The target is a DNA-binding protein from Gammaproteobacteria. The site on it combines helical surface with neighbouring loops, mixing hydrophobic and charged side chains. The binder is a nanobody, numbered sequentially along its chain.

Target sequence: MKINSSDWHPADIIAALKKKGTTLANLSRQSGLSSSTLSNALARPWTKGEFIIAQALDVEPYEIWPSRYIDSITNEPIKRVLRLTSTTKKKKKRKSTSKRKKINKE

Starting nanobody: QVQLQESGGGLVEAGGSLRLSCLGSGLTDRIRRMGWFRQAPGKEREFVASINSLVGTTNYADSVKGRFTISRDNAKNTVYLQMSSLKPEDTAVYYCAGYLFFEGYVWGQGTQVTVSS

The two are predicted to dock like this:
């Protein structure tokens, strides 16, 4: 609830997942990881685990962990890239034919 | 990147049913939610339904609750919109949408649904 940079307490993350009908262990297994692996995201920065948790809670990762996603120099959110495939899979965002429609307004 | 392809649109009589499909391809593991919007001629694009790509929680516009069901098949990266009890007011271009972390929405090309009286 603080005005800035208060990461969610791990207990609050666990409770929010429970309210959504899941647990860290279930979510970890659902994501193809061992049942204990996803809890590492609570202890330390780990982009993949953070994205899994944020997706389950329907929020951006920087809403849960501002301290992990705010550039201390610019005070701007740090965009992180999820890399689940081999290094040969290039990100074609800037040249992709799937147009970025001006539909960000919802 | 992420590409979305709709199918299943067409002409249907009032009271009928239709199932739309949306196939995701590319870096689809970045899609946090997938869903459907629609746009009738002369109207603004409006939300229809969405589903969380991981945990499957759903959300519906009031105008379609009880008549439309969104579902997903994660093995196929496909989201479905089962439309039932269709009304002429449901006539629109239906767009599949995916919401990506940090990037916002990615849209499909749209598929026409026409409900005749």

Nothing was assayed: all structures and effects on binding are a model's predictions.

At the start, the binder's CDR1 and CDR2 hydrogen-bonded to target Q55, binder R33 paired with target D58, and CDR3 lay against target F51 and P61. Each round's swaps were made in the parent, the best design up to then.

## Round 1

For D29S/F101V, the predicted outcome against the parent was a loss. Binder D29 had only grazed the target, while F101 in CDR3 lay against target F51, A54, Q55, E60 and P61. The variant could not be placed confidently. Valine may be too short for that patch, though the swaps were not separated.

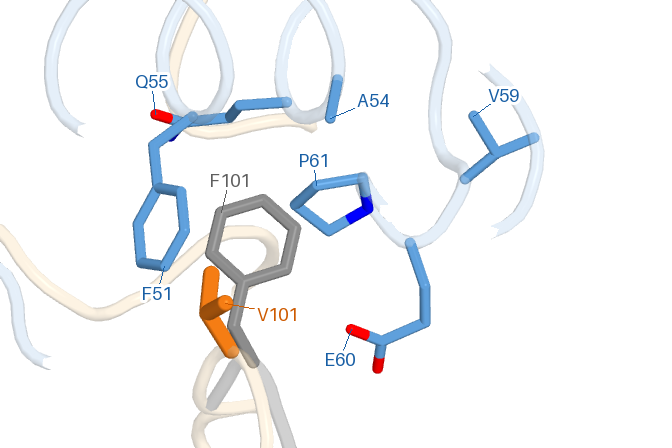
F101V on the parent's pose near target F51, Q55 and P61, with the old side chain gray, the new orange and target residues blue. In every panel, a dashed line is a polar contact in that particular model; only those that persist from model to model count as bonds in the text.

## Round 2

R32Y/F101P was predicted to bind more weakly than the parent. Binder R32 in CDR1 had contacted target Q55, D58 and V59. Tyrosine removed its charge, while proline shrank position 101 and constrained the backbone. Either could explain why no reliable pose emerged.

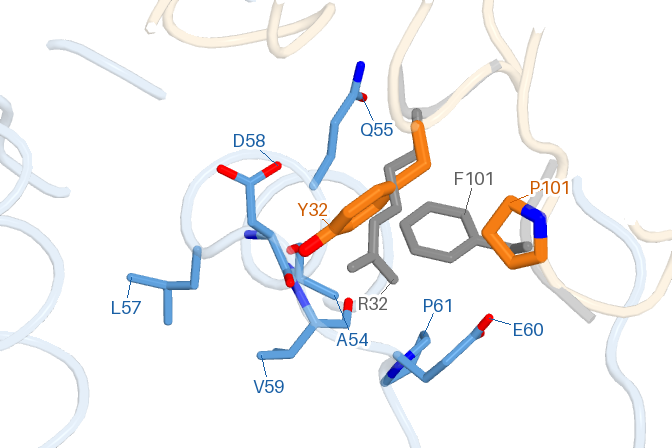
R32Y/F101P on the parent's pose, beside target Q55, D58 and P61.

## Round 3

With I31K/Y105W, predicted affinity declined. Binder I31 had hydrogen-bonded to target Q55 through its backbone, which lysine could also do, and binder Y105 had rested on target I103. The variant's placement was uncertain, and these contacts do not explain why.

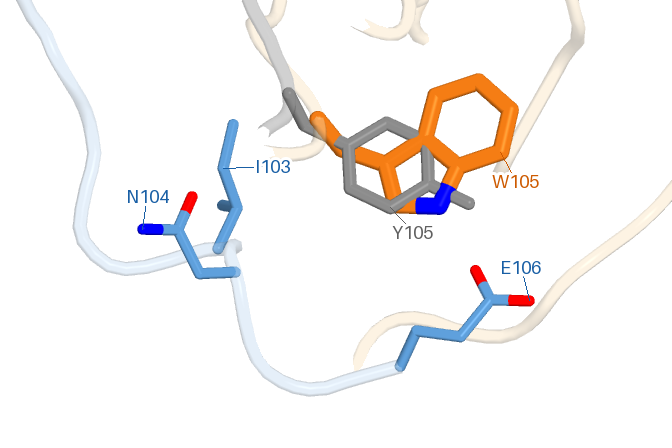
Y105W on the parent's pose, near target I103 and N104.

## Round 4

S53P/Y99W/F102L came out as a predicted loss, with no dependable pose. Binder S53 and Y99 had been marginal, but F102 in CDR3 had nestled among target F51, P61, Y62, Y69 and K79. Leucine may fill this aromatic surrounding poorly, although the other swaps could have contributed.

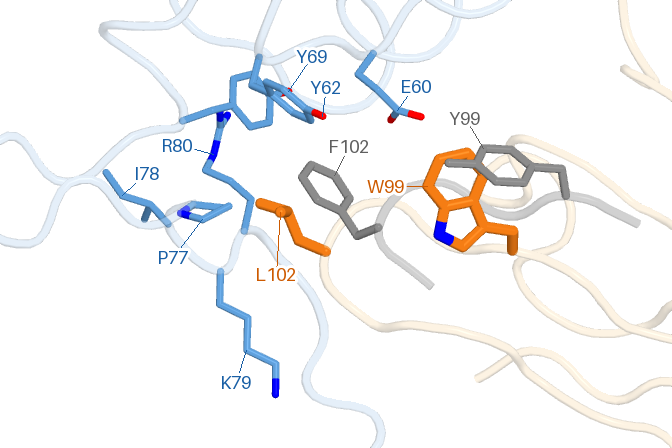
F102L and Y99W with target E60, Y62, Y69 and K79.

## Round 5

The R32Y/F101A binder was expected to be weaker than the parent. Alanine left only a methyl group to face target F51 and P61, and again no convincing pose appeared. As in round 2, tyrosine at 32 confounded the reading.

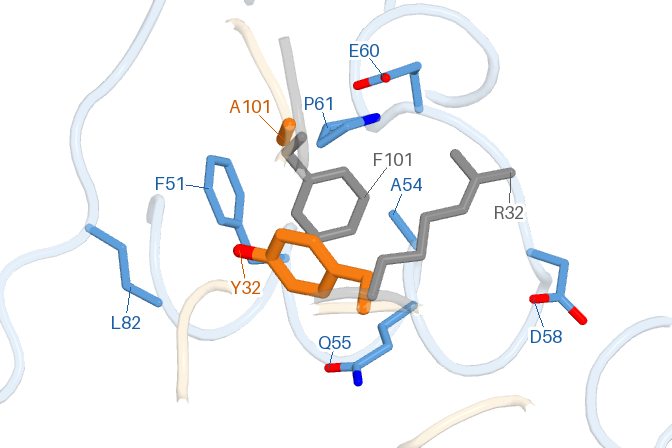
R32Y/F101A on the parent's pose, near target F51, Q55 and D58.

## Round 6

Modelled affinity fell with R32M/L54H, and the complex was left undefined. Methionine removed the charge near target D58. Binder L54 in CDR2 had leaned on target L27, Q30, I52 and Q55, a partly hydrophobic surface that polar histidine may suit less well.

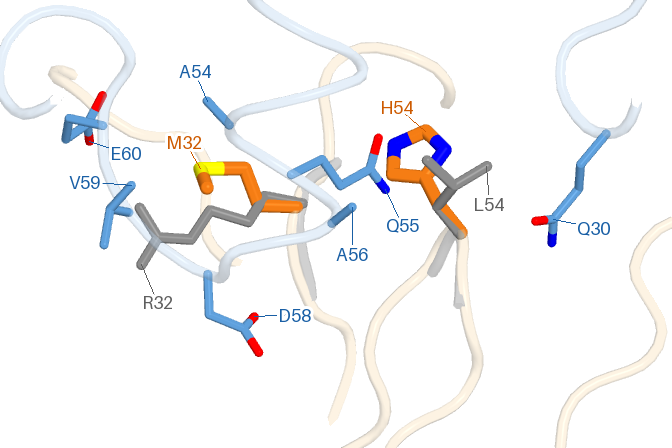
R32M/L54H on the parent's pose, with target Q30, Q55 and D58.

## Round 7

For R30L/T57D, the predicted outcome was a large gain, and it became the parent. Both positions had scarcely met the target. Now binder L30 in CDR1 rested on target F51, and D57 in CDR2 formed a salt bridge with target K20. The pose moved: binder R32 gave up hydrogen bonds to target Q55 and V59 for a salt bridge with D58, and binder L54 reached target A56. Both new side chains complemented their partners, so either may have helped.

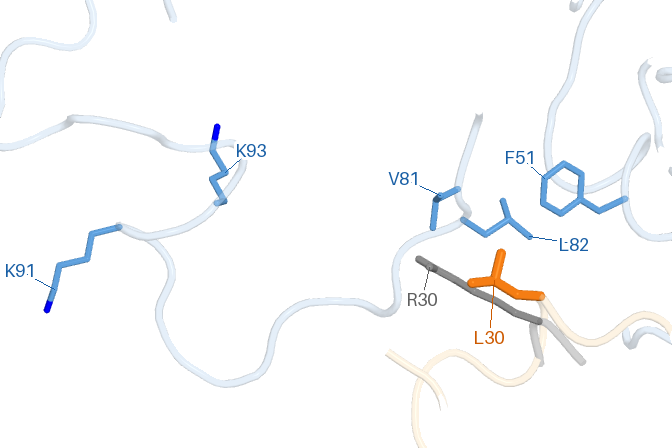
R30L with target F51, V81 and L82.

## Round 8

N52T/F102H was predicted to bind far more weakly. Binder N52 in CDR2 had hydrogen-bonded to the backbone of target Q55; threonine merely touched target D58. H102 kept the backbone bond to target E60 and the contact with K79, but lost F51, P61, Y62, Y69 and R80. A smaller, more polar ring probably serves this patch poorly, though the lost hydrogen bond may also have mattered.

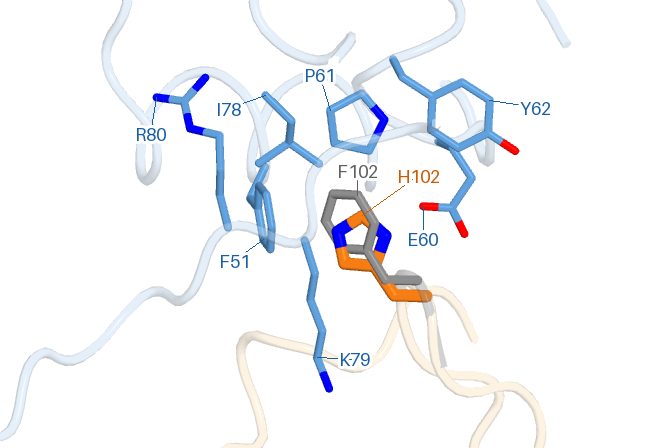
F102H with target F51, P61, Y62 and K79.

## Round 9

G26I/I31H left predicted affinity about unchanged, so the parent stayed. Binder position 26 made no lasting contact before or after. H31 hydrogen-bonded to target Q55, as the I31 backbone had, which suggests an even exchange.

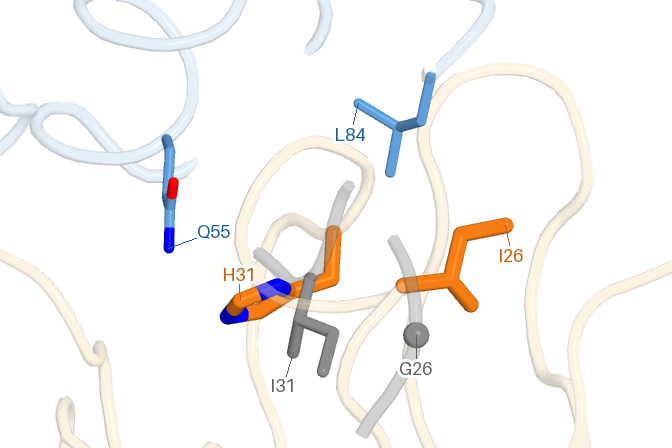
I31H and G26I with target Q55 and L84.

## Round 10

R32S/V55L/F101L gave a predicted gain and became the parent. Binder S32 touched target Q55, abandoning arginine's salt bridges with D58 and E60. Binder L55 in CDR2 reached beyond valine's contact with target A56 to K20 and T22. Binder L101 kept most of phenylalanine's partners, suggesting that a sizeable aliphatic group suffices there.

The pose shifted too. Binder N52 gained hydrogen bonds to target D58 and the A56 backbone, while binder L54 left target L27 and binder R33 approached the like-charged target K20. No single swap can take the credit.

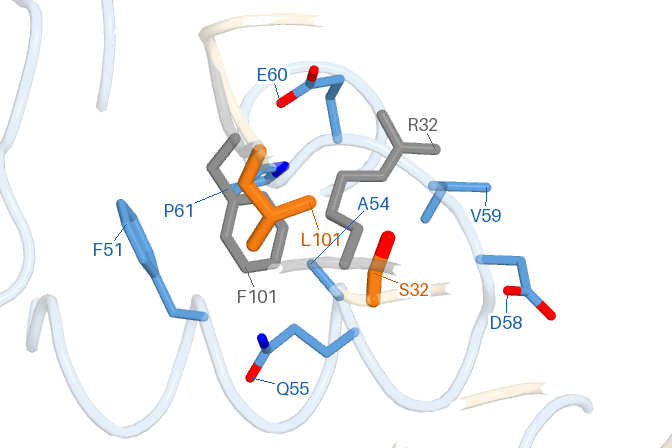
F101L and R32S with target F51, Q55, D58 and E60.

## Round 11

D29V/L55Y was expected to bind much more weakly, and no trustworthy pose was found. Binder D29 had touched target L84. Tyrosine's rigid ring may not fit where binder L55 lay against target K20, T22 and A56.

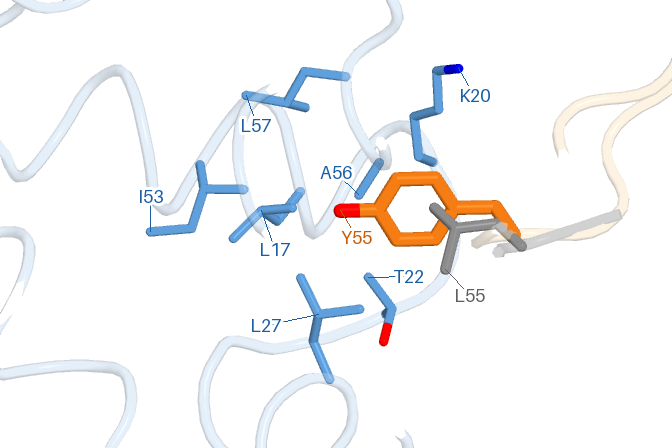
L55Y on the parent's pose, near target K20, T22 and A56.

## Round 12

With Y99R/L100V, computed affinity roughly matched the parent's, and the swaps were not kept. Binder R99 in CDR3 replaced tyrosine's hydrogen bond and packing at target E60 with salt bridges to E60 and E63, while position 100 stayed peripheral. The pose moved and binder L101 lost target E60, perhaps offsetting any electrostatic benefit.

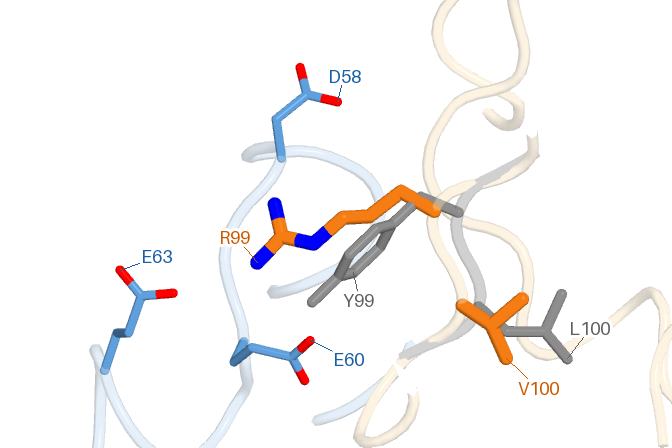
Y99R/L100V with target D58, E60 and E63.

## Round 13

I31V/L55W produced a large predicted loss, without a credible pose. Binder I31 now only brushed target Q55, so shortening it was a mild change. Tryptophan's bulk against target K20, T22 and A56 is the likelier cause.

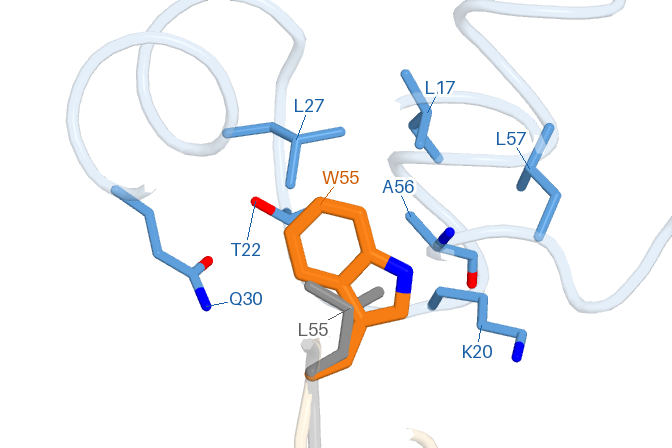
L55W on the parent's pose, among target K20, T22 and A56.

## Round 14

The L54V/L55R binder was modelled as far weaker and could not be positioned reliably. Valine shortened the side chain resting on target I52, Q55 and A56. Arginine brought length and positive charge to the position facing target K20. Poorer packing and repulsion are both plausible.

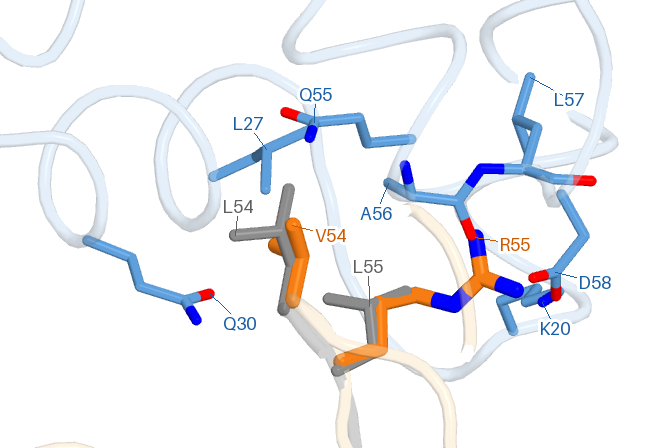
L55R and L54V on the parent's pose, with target K20, Q55 and A56.

## Round 15

Predicted affinity dropped sharply with D29N/S32Y. Binder N29 traded contact with target L84 for a backbone hydrogen bond to Q55, and Y32 touched target Q55 as serine had. But the pose shifted, costing binder R33 its packing on target D58 and binder N52 its bond to the target A56 backbone. Tyrosine may have displaced the loops, consistent with rounds 2 and 5.

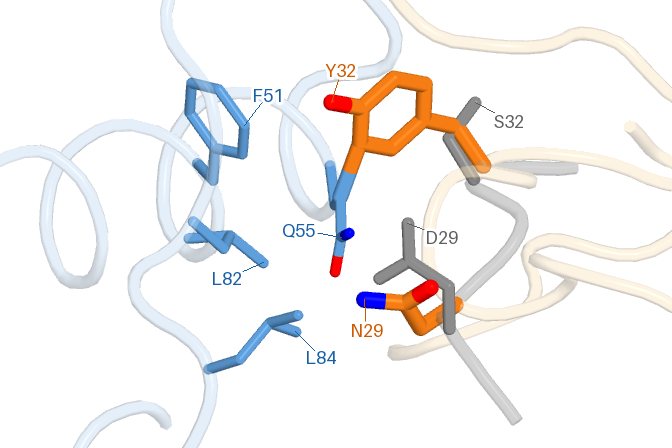
S32Y and D29N with target F51, Q55 and L84.

## Round 16

For D57V/Y99R, the prediction was a large loss, with the pose unresolved. Valine cannot form the salt bridge that binder D57 had made with target K20. Since R99, facing target E60, had been tolerated in round 12, D57V is the stronger suspect.

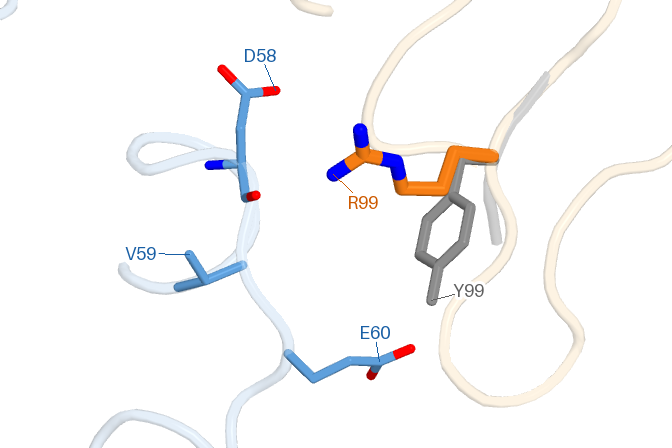
Y99R on the parent's pose, near target D58, V59 and E60.

## Round 17

N52D/D57L/F102P was predicted to bind far more weakly, and no firm pose emerged. Aspartate put a negative charge where binder N52 had hydrogen-bonded to target D58. Leucine removed the partner for target K20. Proline removed both the aromatic ring and the backbone NH at the position bonded to target E60. Any of these could have hurt.

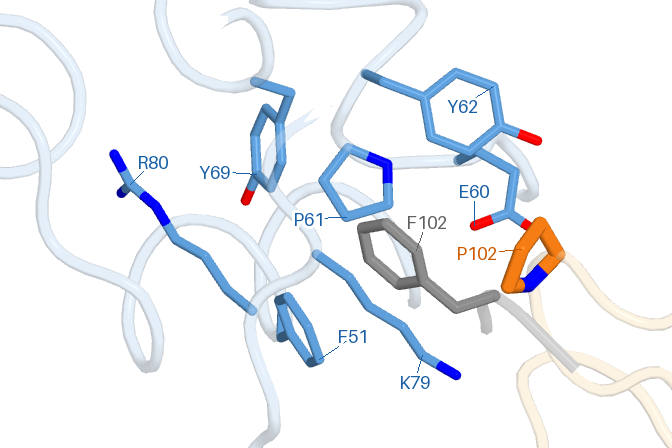
F102P on the parent's pose, with target F51, E60, Y62 and Y69.

## Lessons from this target

The best design came from round 10 and carried R30L/R32S/V55L/T57D/F101L. It was predicted to bind far better than the start, with moderate confidence in its interface.

Final nanobody: QVQLQESGGGLVEAGGSLRLSCLGSGLTDLISRMGWFRQAPGKEREFVASINSLLGDTNYADSVKGRFTISRDNAKNTVYLQMSSLKPEDTAVYYCAGYLLFEGYVWGQGTQVTVSS

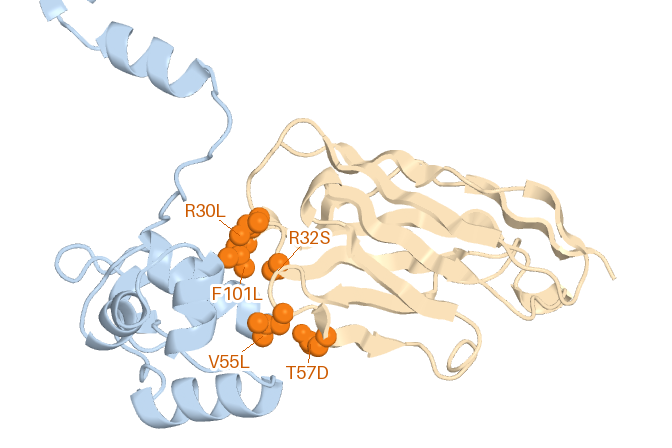
The final complex, with the target pale blue, the binder pale orange and side chains changed from the start as orange spheres.

Swaps always came in combination, so single-position preferences are inferences. In CDR3, the predictions favor phenylalanine at 102 against target F51, P61, Y62 and Y69, and leucine or phenylalanine at 101 beside it. Binder 99 can meet target E60 with tyrosine or arginine, and binder E103 pairs with target K79.

In CDR2, they favor asparagine at 52 for hydrogen bonding, leucines at 54 and 55 around target A56, and aspartate at 57 opposite target K20. In CDR1, they favor keeping R33 paired with target D58, and accept serine at 32 and leucine at 30, although L30 had no steady contact in the final pose.

The predictions argue against aromatic or positive side chains at binder 55, tyrosine at 32, small residues at 101, losing the acid at 57, and replacing F102.